# Editing an antibody Fv against a bacterial thioredoxin family protein

The starting design is an antibody Fv with no reliably predicted position on its target, a bacterial thioredoxin family protein (possibly a single domain of it). All structures and all gains or losses in binding described here are computed, and none has been checked by experiment.

Target sequence: MNKNKLRIELLLASPPTGKCQKLLNMVESIKDEVDRDVKLDVYFAGSSNTKTPSEGYKKAVRSKRIRIPASFVNGEKFSEKKIPKKEDFINKISQY

Starting design: VH: EVQLQQSGPDLVKPGASVKISCKTSGYIFTDDDLHWVKQSHGKSLEWIGGIDPEDGETSYNQKFKDKATMTVDKSSSTGYMELRSLTSEDSAVYYCTRNYWDIEKNQYISYWGQGTLVTVSS VL: DIQMTQTTSSLSASLGDRVTITCSASQGIKKNLNWYQQKPDGTVKLLIYYASTLQSGVPSRFSGSGSGTDYSLTISNLEPEDIATYYCQQDYGDPDTFGGGTKLEIK

Here is the predicted structure of the unmutated complex.
């Protein structure tokens, strides 16, 4: 049974530094804490992507200039430029 | 050309407040956070805090949380930092900085103002 | 807070020398280490970010290296305009913190 599978997508600088590294660290911590099967996909600005992005990711990137770091939960944009609070991220996850 | 132009030097008395300005140009003011840094004479640099000009959200180094207040004025593309209850330990040069990732250039970029000398008469 | 230590506060070298400035962190910072140059007039510029990536417009005689807790800035072929104080800074943890600086003087 594959219900509650969670996909988190991050768009970060290459290499990640500053806010990008801080967001990556937070999401890795969340992945370790939640009792969910989490797929984490990291995309780097200016680099080729070997994974198939979600349709929501593709729409967000195509439709406007997106600011980094950015995060997506099950294809829905959750954060851009700012690092969300960890509890807000966990609350967003609970909605799926 | 990106510029961060700071207000001129201030000589102030102990117990007073001072408000330093950082007028920005050459970029969209609300795109990136504005940060403030303290440099005491002959000493290291200390990060005071940062402000998001889009919504005014701040983050402070705990050391400065009760000393500094950062604000912005979107209409003038200017950031401000007020230092209150000044003591001789607040005498320093204060910098504003803009640090951001430029997606088109694929680079991390850091711009610094020229610094503002604050002297607290002791 | 993550403490950044530059054990050498002042360094004297001759034009054309190769100079290495070191910086250590109180914990691993995963290469989230920047180098700044502060000229005598107070002007501050970013030289290197992410331990080893040169900022655009910085001469190639500047280089950075390191990982974990131990990092270094190297200046090859020292020139007169390199008279400055050099600061490391971590942006891995909150708050961002700086080393104490290394003042470089030309003999």
């Amino acid at each position: 049974m594959n219900k509650n599978k969670l996909r988190i997508e991050l768009l970060l600088a290459s290499p990640p530094t500053g806010k990008c590294q801080k967001l990556l660290n937070m999401v890795e911590s969340i992945k370790d804490e939640v009792d969910r099967d989490v797929k984490l996909d990291v995309y780097f600005a200016g680099s080729s992507n070997t994974k198939t992005p979600s349709e929501g990711y593709k729409k967000a990137v195509r439709s406007k200039r997106i600011r980094i770091p950015a995060s997506f939960v099950n294809g829905e944009k959750f954060s851009e430029k700012k690092i969300p609070k960890k509890e807000d991220f966990i609350n967003k996850i609970s909605q799926y | 050309e990106v510029q961060l132009q700071q207000s001129g030097p201030d000589l102030v008395k102990p117990g007073a407040s001072v408000k330093i300005s950082c007028k920005t140009s050459g970029y969209i003011f609300t795109d990136d956070d504005l940060h403030w840094v303290k440099q005491s004479h002959g000493k290291s640099l200390e990060w005071i805090g940062g402000i998001d000009p889009e919504d005014g959200e701040t983050s402070y180094n705990q050391k400065f949380k009760d000393k500094a207040t950062m604000t912005v004025d979107k209409s003038s593309s200017t950031g401000y930092m007020e230092l209150r209850s000044l003591t001789s330990e607040d005498s320093a040069v204060y910098y504003c900085t803009r640090n951001y990732w430029d997606i088109e250039k694929n680079q991390y970029i850091s711009y610094w103002g020229q610094g503002t000398l604050v002297t607290v008469s002791s | 807070d993550i403490q950044m230590t530059q054990t050498t506060s002042s360094l004297s070298a001759s034009l054309g020398d190769r100079v290495t400035i070191t910086c250590s962190a109180s914990q691993g910072i995963k290469k989230n280490l920047n180098w700044y140059q502060q000229k005598p007039d107070g002007t501050v510029k970013l030289l290197i970010y992410y331990a080893s990536t040169l900022q655009s417009g910085v001469p190639s005689r500047f280089s950075g290296s390191g990982s974990g807790t131990d990092y270094s800035l190297t200046i090859s072929n020292l020139e007169p305009e390199d008279i400055a104080t050099y600061y490391c800074q971590q942006d891995y943890g909150d708050p961002d913190t700086f080393g104490g600086g290394t003042k470089l003087e030309i003999k």

Numbering runs sequentially along each chain and follows no antibody scheme. Each mutant is built on the current lead, initially the starting design.

## Heavy-chain Asp52→Thr

What happens when this CDR-H2 aspartate, whose contacts are uncertain, becomes a neutral threonine? The mutant ranks lower than the starting design and is dropped. Its placement is also uncertain, so contacts cannot explain the result.

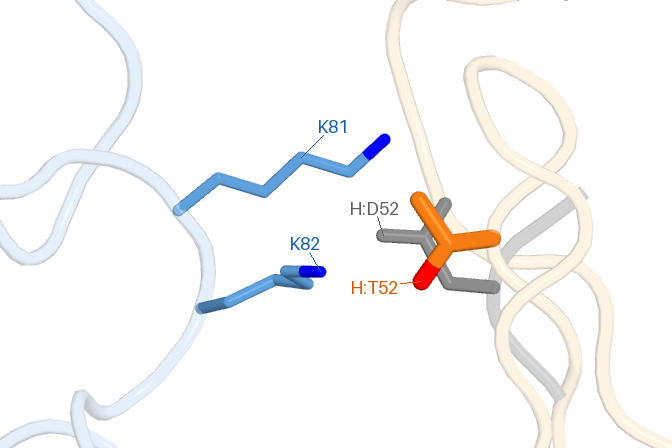
Heavy-chain Asp52→Thr is shown with target Lys81 and Lys82, with the old side chain gray, the new one orange and target residues blue. Throughout, dashed lines are the polar contacts of just the one model drawn; the text goes by what most predictions agree on, which may be fewer bonds.

## Heavy-chain Asp52→Glu and Tyr108→Trp

Neither original residue has a known partner, so what comes of a longer acid in CDR-H2 and a larger ring in CDR-H3? The pair underperforms in silico, and the starting design stays. Again there is no dependable structure to suggest why.

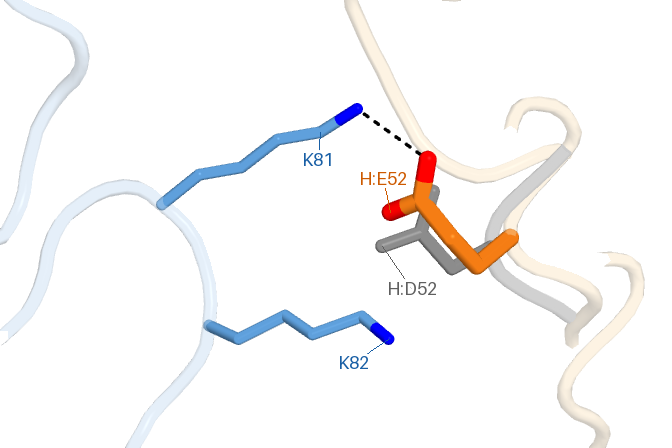
Heavy-chain Asp52→Glu appears with target Lys81 and Lys82.

## Heavy-chain Trp101→Tyr

How does tyrosine compare with this CDR-H3 tryptophan, whose contacts are likewise unresolved? The mutant ranks higher and becomes the current lead.

The Fv now takes a defined position. Heavy-chain Tyr101 rests against target Ala13, Ser14 and Ile68 and hydrogen-bonds to the backbone of that serine. A smaller ring with a hydroxyl probably suits this mix of nonpolar side chains and exposed backbone.

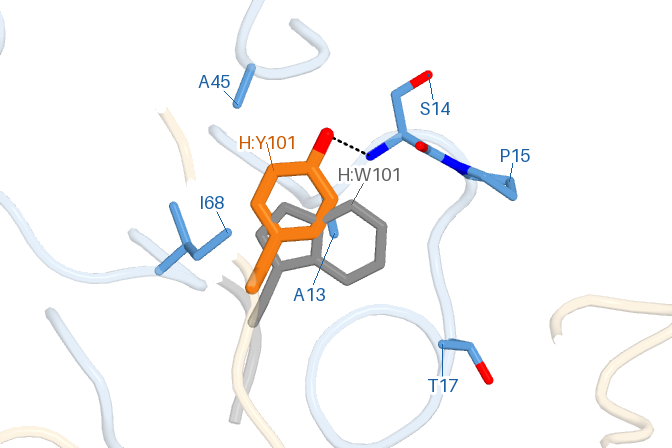
Heavy-chain Trp101→Tyr is drawn among target Ala13, Ser14, Pro15, Thr17, Ala45 and Ile68.

## Light-chain Asn32→Asp

This CDR-L1 asparagine lies against target Gln21 and hydrogen-bonds to it. What does an acid of similar shape do? The mutant is far inferior by the score and is set aside. It has no reliable placement, perhaps because aspartate removes a hydrogen-bond donor and adds a charge that these surroundings accommodate poorly.

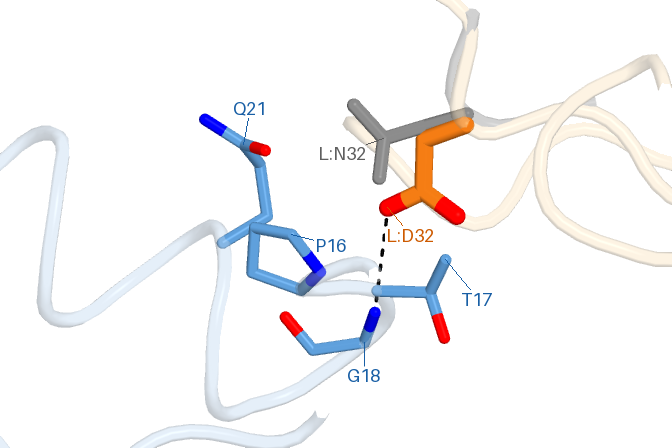
Light-chain Asn32→Asp is shown with target Pro16, Thr17, Gly18 and Gln21.

## Heavy-chain Tyr101→Leu; light-chain Asn32→Thr

The tyrosine touches target Ala13, Ser14 and Ile68, and the asparagine bonds to target Gln21. How do two smaller, branched residues fare? They rank far lower than the current lead, which stands. The complex becomes uncertain, possibly through loss of the ring, the amide or both.

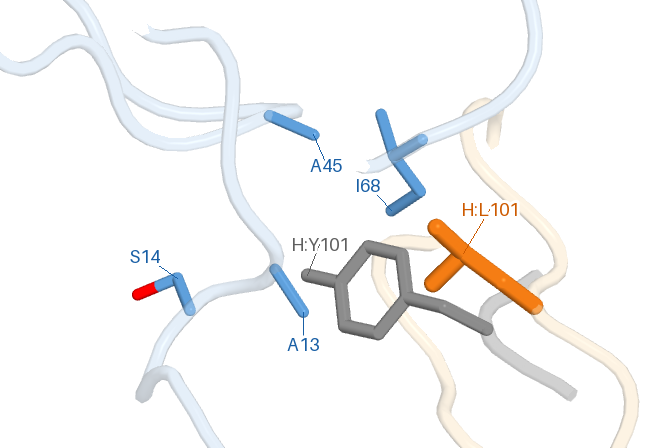
Heavy-chain Tyr101→Leu is overlaid on the earlier pose beside target Ala13, Ser14, Ala45 and Ile68.

## Heavy-chain Asp31→Asn; light-chain Tyr50→Asn

The aspartate forms a salt bridge with target Arg65, while the tyrosine leans on target Pro15. What if both become asparagine? The mutant underperforms heavily in silico and is discarded. Its contacts cannot be assigned, but asparagine offers neither a charge for arginine nor a ring for proline, and either loss could matter.

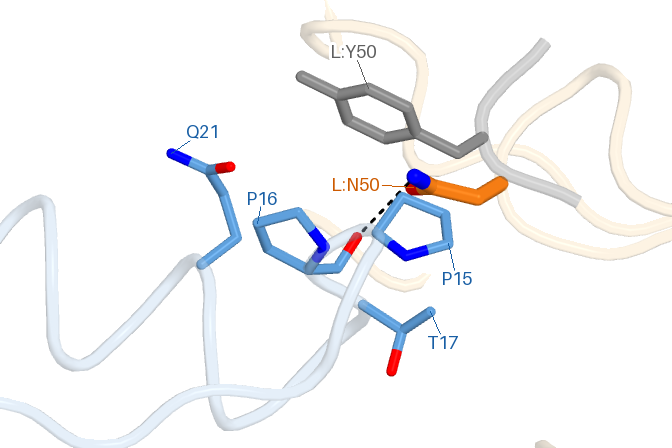
Light-chain Tyr50→Asn appears with target Pro15, Pro16, Thr17 and Gln21.

## Light-chain Tyr49→Phe

This framework tyrosine also sits against target Pro15. What is the effect of removing only its hydroxyl? The mutant ranks far lower, so tyrosine stays. The Fv no longer settles reliably on the target. The hydroxyl appears to matter, although the proline contact does not explain why.

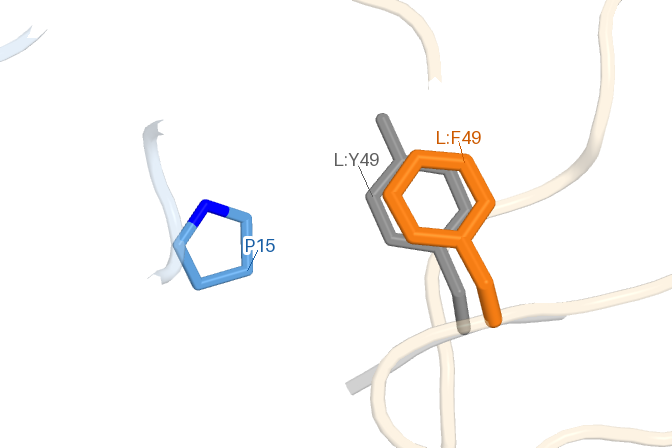
Light-chain Tyr49→Phe is drawn beside target Pro15.

## Heavy-chain Asn106→Gln; light-chain Asn32→Asp, Asp91→Leu and Gly93→Asp

Heavy-chain Asn106 only grazes target Ser14, Ala45 and Gly46. In the light chain, Asn32 bonds to target Gln21, Asp91 bonds to target Thr17 and the Gly18 backbone, and Gly93 brushes target Lys22. What follows from changing all four? The mutant is far superior by the score, and all four edits pass into the current lead.

Heavy-chain Gln106 lies on target Gly46 and hydrogen-bonds to target Ser47 and the Ala45 backbone, plausibly thanks to its extra length. Light-chain Asp32 takes over the bonds to target Thr17 and Gly18 while still touching target Gln21. Light-chain Leu91 covers target Gly18, and light-chain Asp93 makes little contact.

Light-chain Asn32→Asp did poorly alone, so context matters. One reading is that acids at light-chain positions 32 and 91 compete for the same site and repel each other, which leucine relieves. No single edit can be given the credit.

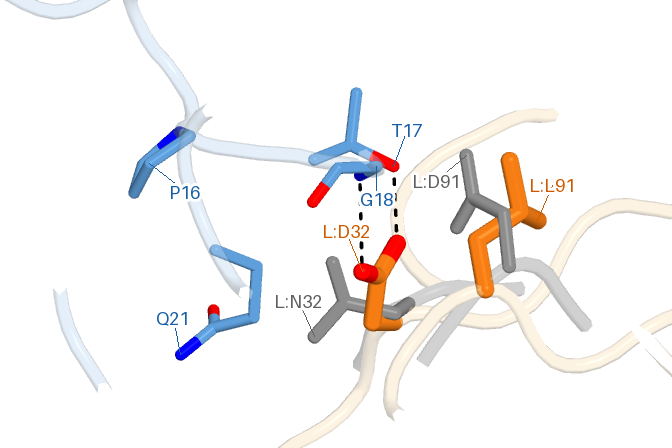
Light-chain Asn32→Asp and Asp91→Leu are shown with target Pro16, Thr17, Gly18 and Gln21.

## Light-chain Asp32→Phe

How does a nonpolar ring compare with the aspartate that bonds to target Thr17 and Gly18? It ranks far lower and is not kept.

Phenylalanine still touches target Thr17 and Gln21, but its side chain cannot make those hydrogen bonds. Heavy-chain Tyr101 and Gln106 also lose their bonds to the target backbone. New packing elsewhere, including heavy-chain Asp31 against target Arg67, apparently fails to compensate.

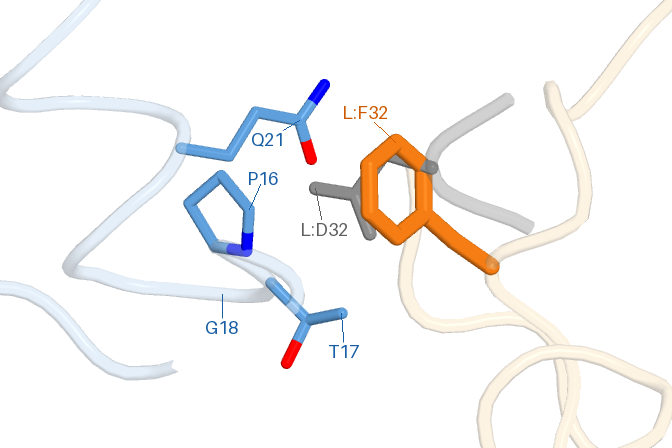
Light-chain Asp32→Phe appears with target Pro16, Thr17, Gly18 and Gln21.

## Heavy-chain Ile103→Arg and Gln107→Lys

The isoleucine rests on target Ala45, and the glutamine has no lasting target contact. What do two positive charges do in CDR-H3? This mutant outperforms the current lead in silico and replaces it.

Heavy-chain Arg103 keeps the alanine contact, lies along target Arg65 and hydrogen-bonds to the backbone of target Ile66. Heavy-chain Tyr101 also regains packing against target Ser14. These gains may outweigh the repulsion between the neighboring arginines. Heavy-chain Lys107 finds no steady partner, though it could contribute indirectly.

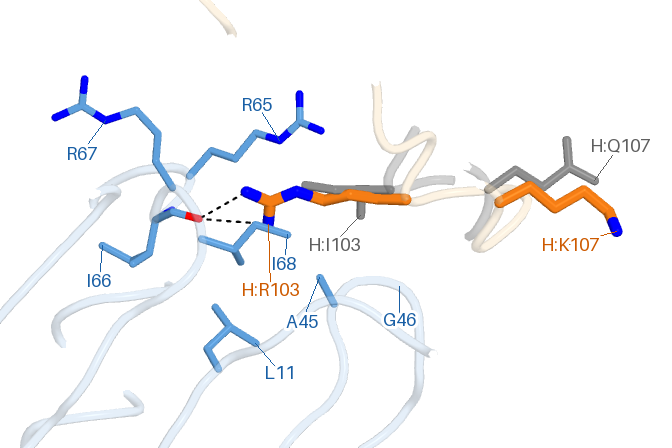
Heavy-chain Ile103→Arg and Gln107→Lys are drawn with target Ala45, Gly46, Arg65, Ile66 and Arg67.

## Heavy-chain Tyr108→Trp; light-chain Tyr49→Val, Asp93→Gly and Asp96→Ala

Heavy-chain Tyr108 touches target Ala13 and Thr17 and bonds to the backbone of target Pro15, a residue that light-chain Tyr49 also contacts. Light-chain Asp93 skims target Lys22, while light-chain Asp96 forms a salt bridge with it. Where do these edits leave the design? It is far inferior by the score, and the current lead holds.

The Fv shifts. Heavy-chain Trp108 bonds to the backbone of target Ala45 instead, light-chain Val49 meets target Gly46, and light-chain Ala96 meets target Pro16. The salt bridge is gone, and heavy-chain Tyr101 leaves target Ala13 and Ser14. The new contacts seem a poor exchange for the old.

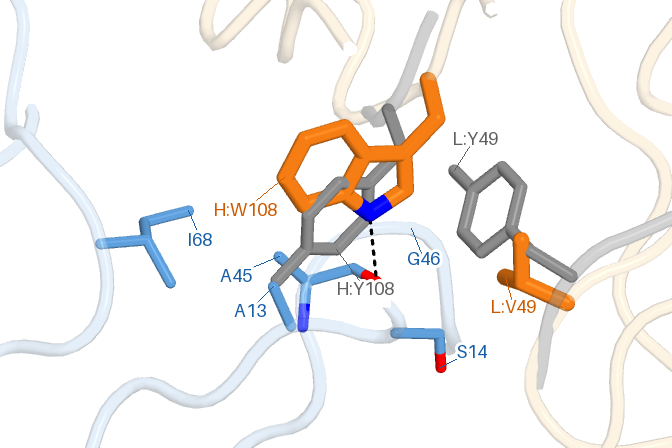
Heavy-chain Tyr108→Trp and light-chain Tyr49→Val are shown near target Ala13, Ser14, Ala45, Gly46 and Ile68, with the old binder laid onto the new pose.

## Heavy-chain Tyr101→Asp and Tyr108→Trp; light-chain Asp32→Leu and Asp93→Glu

Both tyrosines and light-chain Asp32 hydrogen-bond to the target's Ala13–Gly18 loop, while light-chain Asp93 hardly reaches target Lys22. How does this combination compare? It underperforms by a wide margin in silico and is dropped. No dependable complex emerges, plausibly because three partners of one loop change at once.

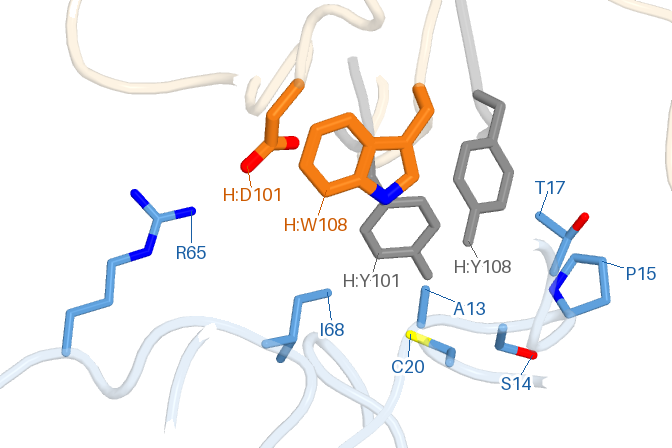
Heavy-chain Tyr108→Trp and Tyr101→Asp are overlaid on the earlier pose with target Ala13, Ser14, Pro15, Thr17 and Ile68.

## Light-chain Asp32→His and Asp96→Trp

The first aspartate bonds to target Thr17 and Gly18, and the second pairs with target Lys22. What happens with rings in their place? The mutant ranks far lower, and both acids stay.

The Fv sits differently, with light-chain His32 touching target Leu24 and bonding to target Glu28, and light-chain Trp96 against target Gln21. Added bulk and lost charge probably disfavor the previous arrangement.

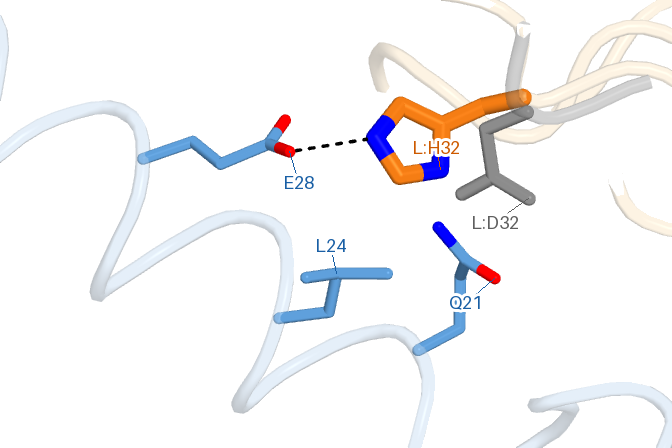
Light-chain Asp32→His appears near target Gln21, Leu24 and Glu28, with the old binder laid onto the new pose.

## Light-chain Tyr50→Gln and Leu91→Val

The tyrosine spans target Pro15 and Pro16, and the leucine covers target Gly18. What do smaller side chains bring? The result is far inferior by the score and is set aside. Its placement is uncertain, but glutamine may miss the ring's fit against proline, and valine may be too short to reach the glycine.

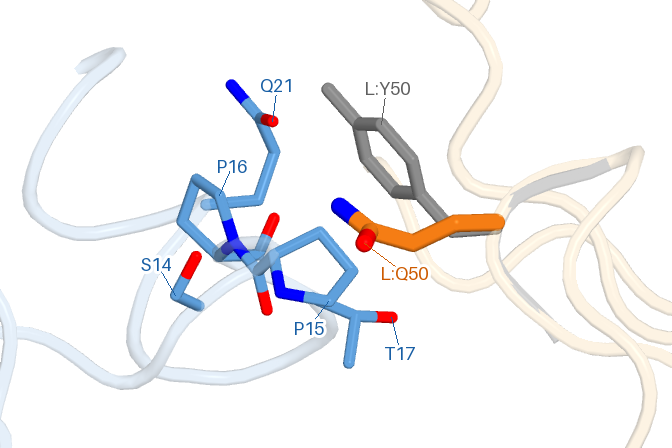
Light-chain Tyr50→Gln is overlaid on the earlier pose beside target Ser14, Pro15, Pro16, Thr17 and Gln21.

## Heavy-chain Asp55→Glu and Arg103→Lys; light-chain Asp32→Glu and Leu91→Asp

Heavy-chain Asp55 pairs with target Lys82, heavy-chain Arg103 bonds to target Ile66, and both light-chain residues contact target Gly18. How do three charge-preserving swaps and an added acid fare? Together they rank far lower, and none is kept. No reliable structure shows why, though acids again occupy both light-chain positions 32 and 91, consistent with the proposed repulsion.

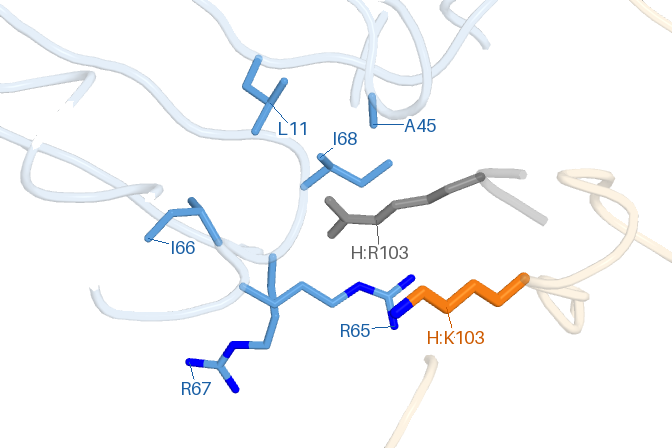
Heavy-chain Arg103→Lys is overlaid on the earlier pose with target Leu11, Ala45, Arg65, Ile66, Arg67 and Ile68.

## Heavy-chain Tyr108→Asn

This tyrosine lies against target Ala13 and Thr17 and bonds to the backbone of target Pro15. What does a short amide do here? The mutant underperforms sharply in silico, so tyrosine remains. The Fv loses its defined position, probably because asparagine has neither the ring's surface nor its reach.

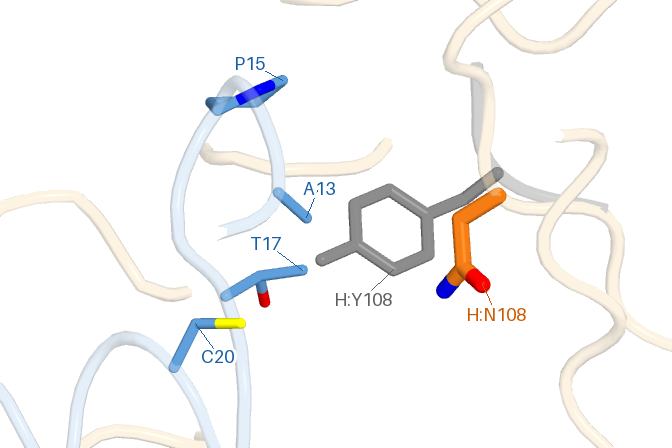
Heavy-chain Tyr108→Asn is overlaid on the earlier pose among target Ala13, Pro15, Thr17 and Cys20.

## Heavy-chain Arg103→Gln; light-chain Lys30→Tyr, Tyr50→Asp and Leu91→Lys

The arginine contacts target Ala45, Arg65 and Ile66. In the light chain, Lys30 forms a salt bridge with target Glu28, Tyr50 covers target Pro15 and Pro16, and Leu91 meets target Gly18. What is the net effect of replacing them? By the score, the mutant is far inferior, leaving the current lead unchanged.

Heavy-chain Gln103 preserves the arginine's packing and backbone bond, which suggests that the cost lies in the light chain. There, Tyr30 has no steady partner, Asp50 trades target Pro16 for Thr17, and Lys91 only grazes the target. Light-chain Asp32 also loses its bond to target Thr17.

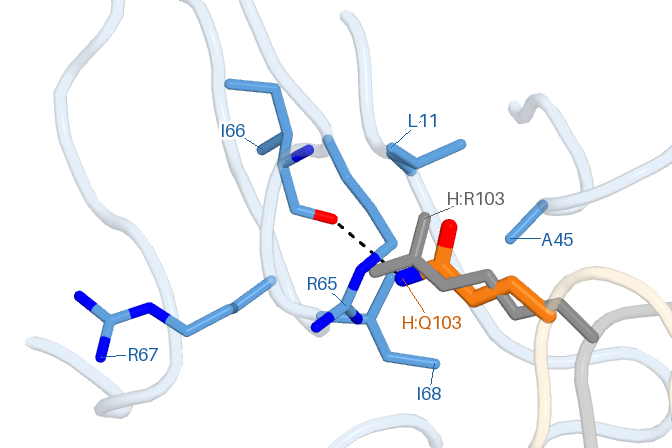
Heavy-chain Arg103→Gln is drawn with target Leu11, Ala45, Arg65, Ile66, Arg67 and Ile68.

## The final design

The best design overall carries heavy-chain Trp101→Tyr, Ile103→Arg, Asn106→Gln and Gln107→Lys, with light-chain Asn32→Asp, Asp91→Leu and Gly93→Asp. It ranks far higher than the start, and its interface is predicted with confidence.

Final sequence: VH: EVQLQQSGPDLVKPGASVKISCKTSGYIFTDDDLHWVKQSHGKSLEWIGGIDPEDGETSYNQKFKDKATMTVDKSSSTGYMELRSLTSEDSAVYYCTRNYYDREKQKYISYWGQGTLVTVSS VL: DIQMTQTTSSLSASLGDRVTITCSASQGIKKDLNWYQQKPDGTVKLLIYYASTLQSGVPSRFSGSGSGTDYSLTISNLEPEDIATYYCQQLYDDPDTFGGGTKLEIK

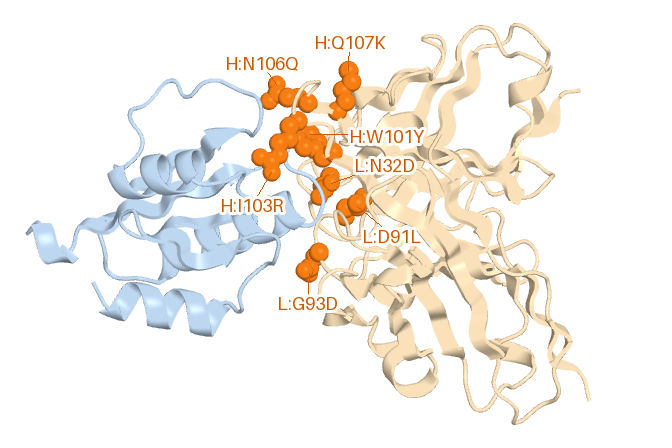
The final complex is shown with the target pale blue, the binder pale orange and side chains that differ from the start as orange spheres.

## What this target wants from a binder

The predictions favor tyrosines around the target's Ala13–Gly18 loop. Heavy-chain Tyr101 and Tyr108 combine ring packing with bonds to the backbone, while light-chain Tyr49 and Tyr50 cover the prolines. At the loop's end, the favored pairing is a short acid at light-chain position 32 with a nonpolar leucine at 91. Long polar side chains at heavy-chain positions 103 and 106 reach the backbone of neighboring target loops, although those edits were never tested alone.

Complementary charges surround this modelled core. Heavy-chain Asp52, Glu54, Asp55 and Glu57 face the basic patch of target Arg67, Lys81 and Lys82, and heavy-chain Asp33 pairs with target Lys19. Light-chain Asp94 and Asp96 engage target Lys22, and light-chain Lys30 meets target Glu28.

The predictions argue against trimming the interface tyrosines, even by just the hydroxyl of light-chain Tyr49. They also disfavor a bulky residue at light-chain position 32, acids at both 32 and 91, and combinations of edits that give up salt bridges.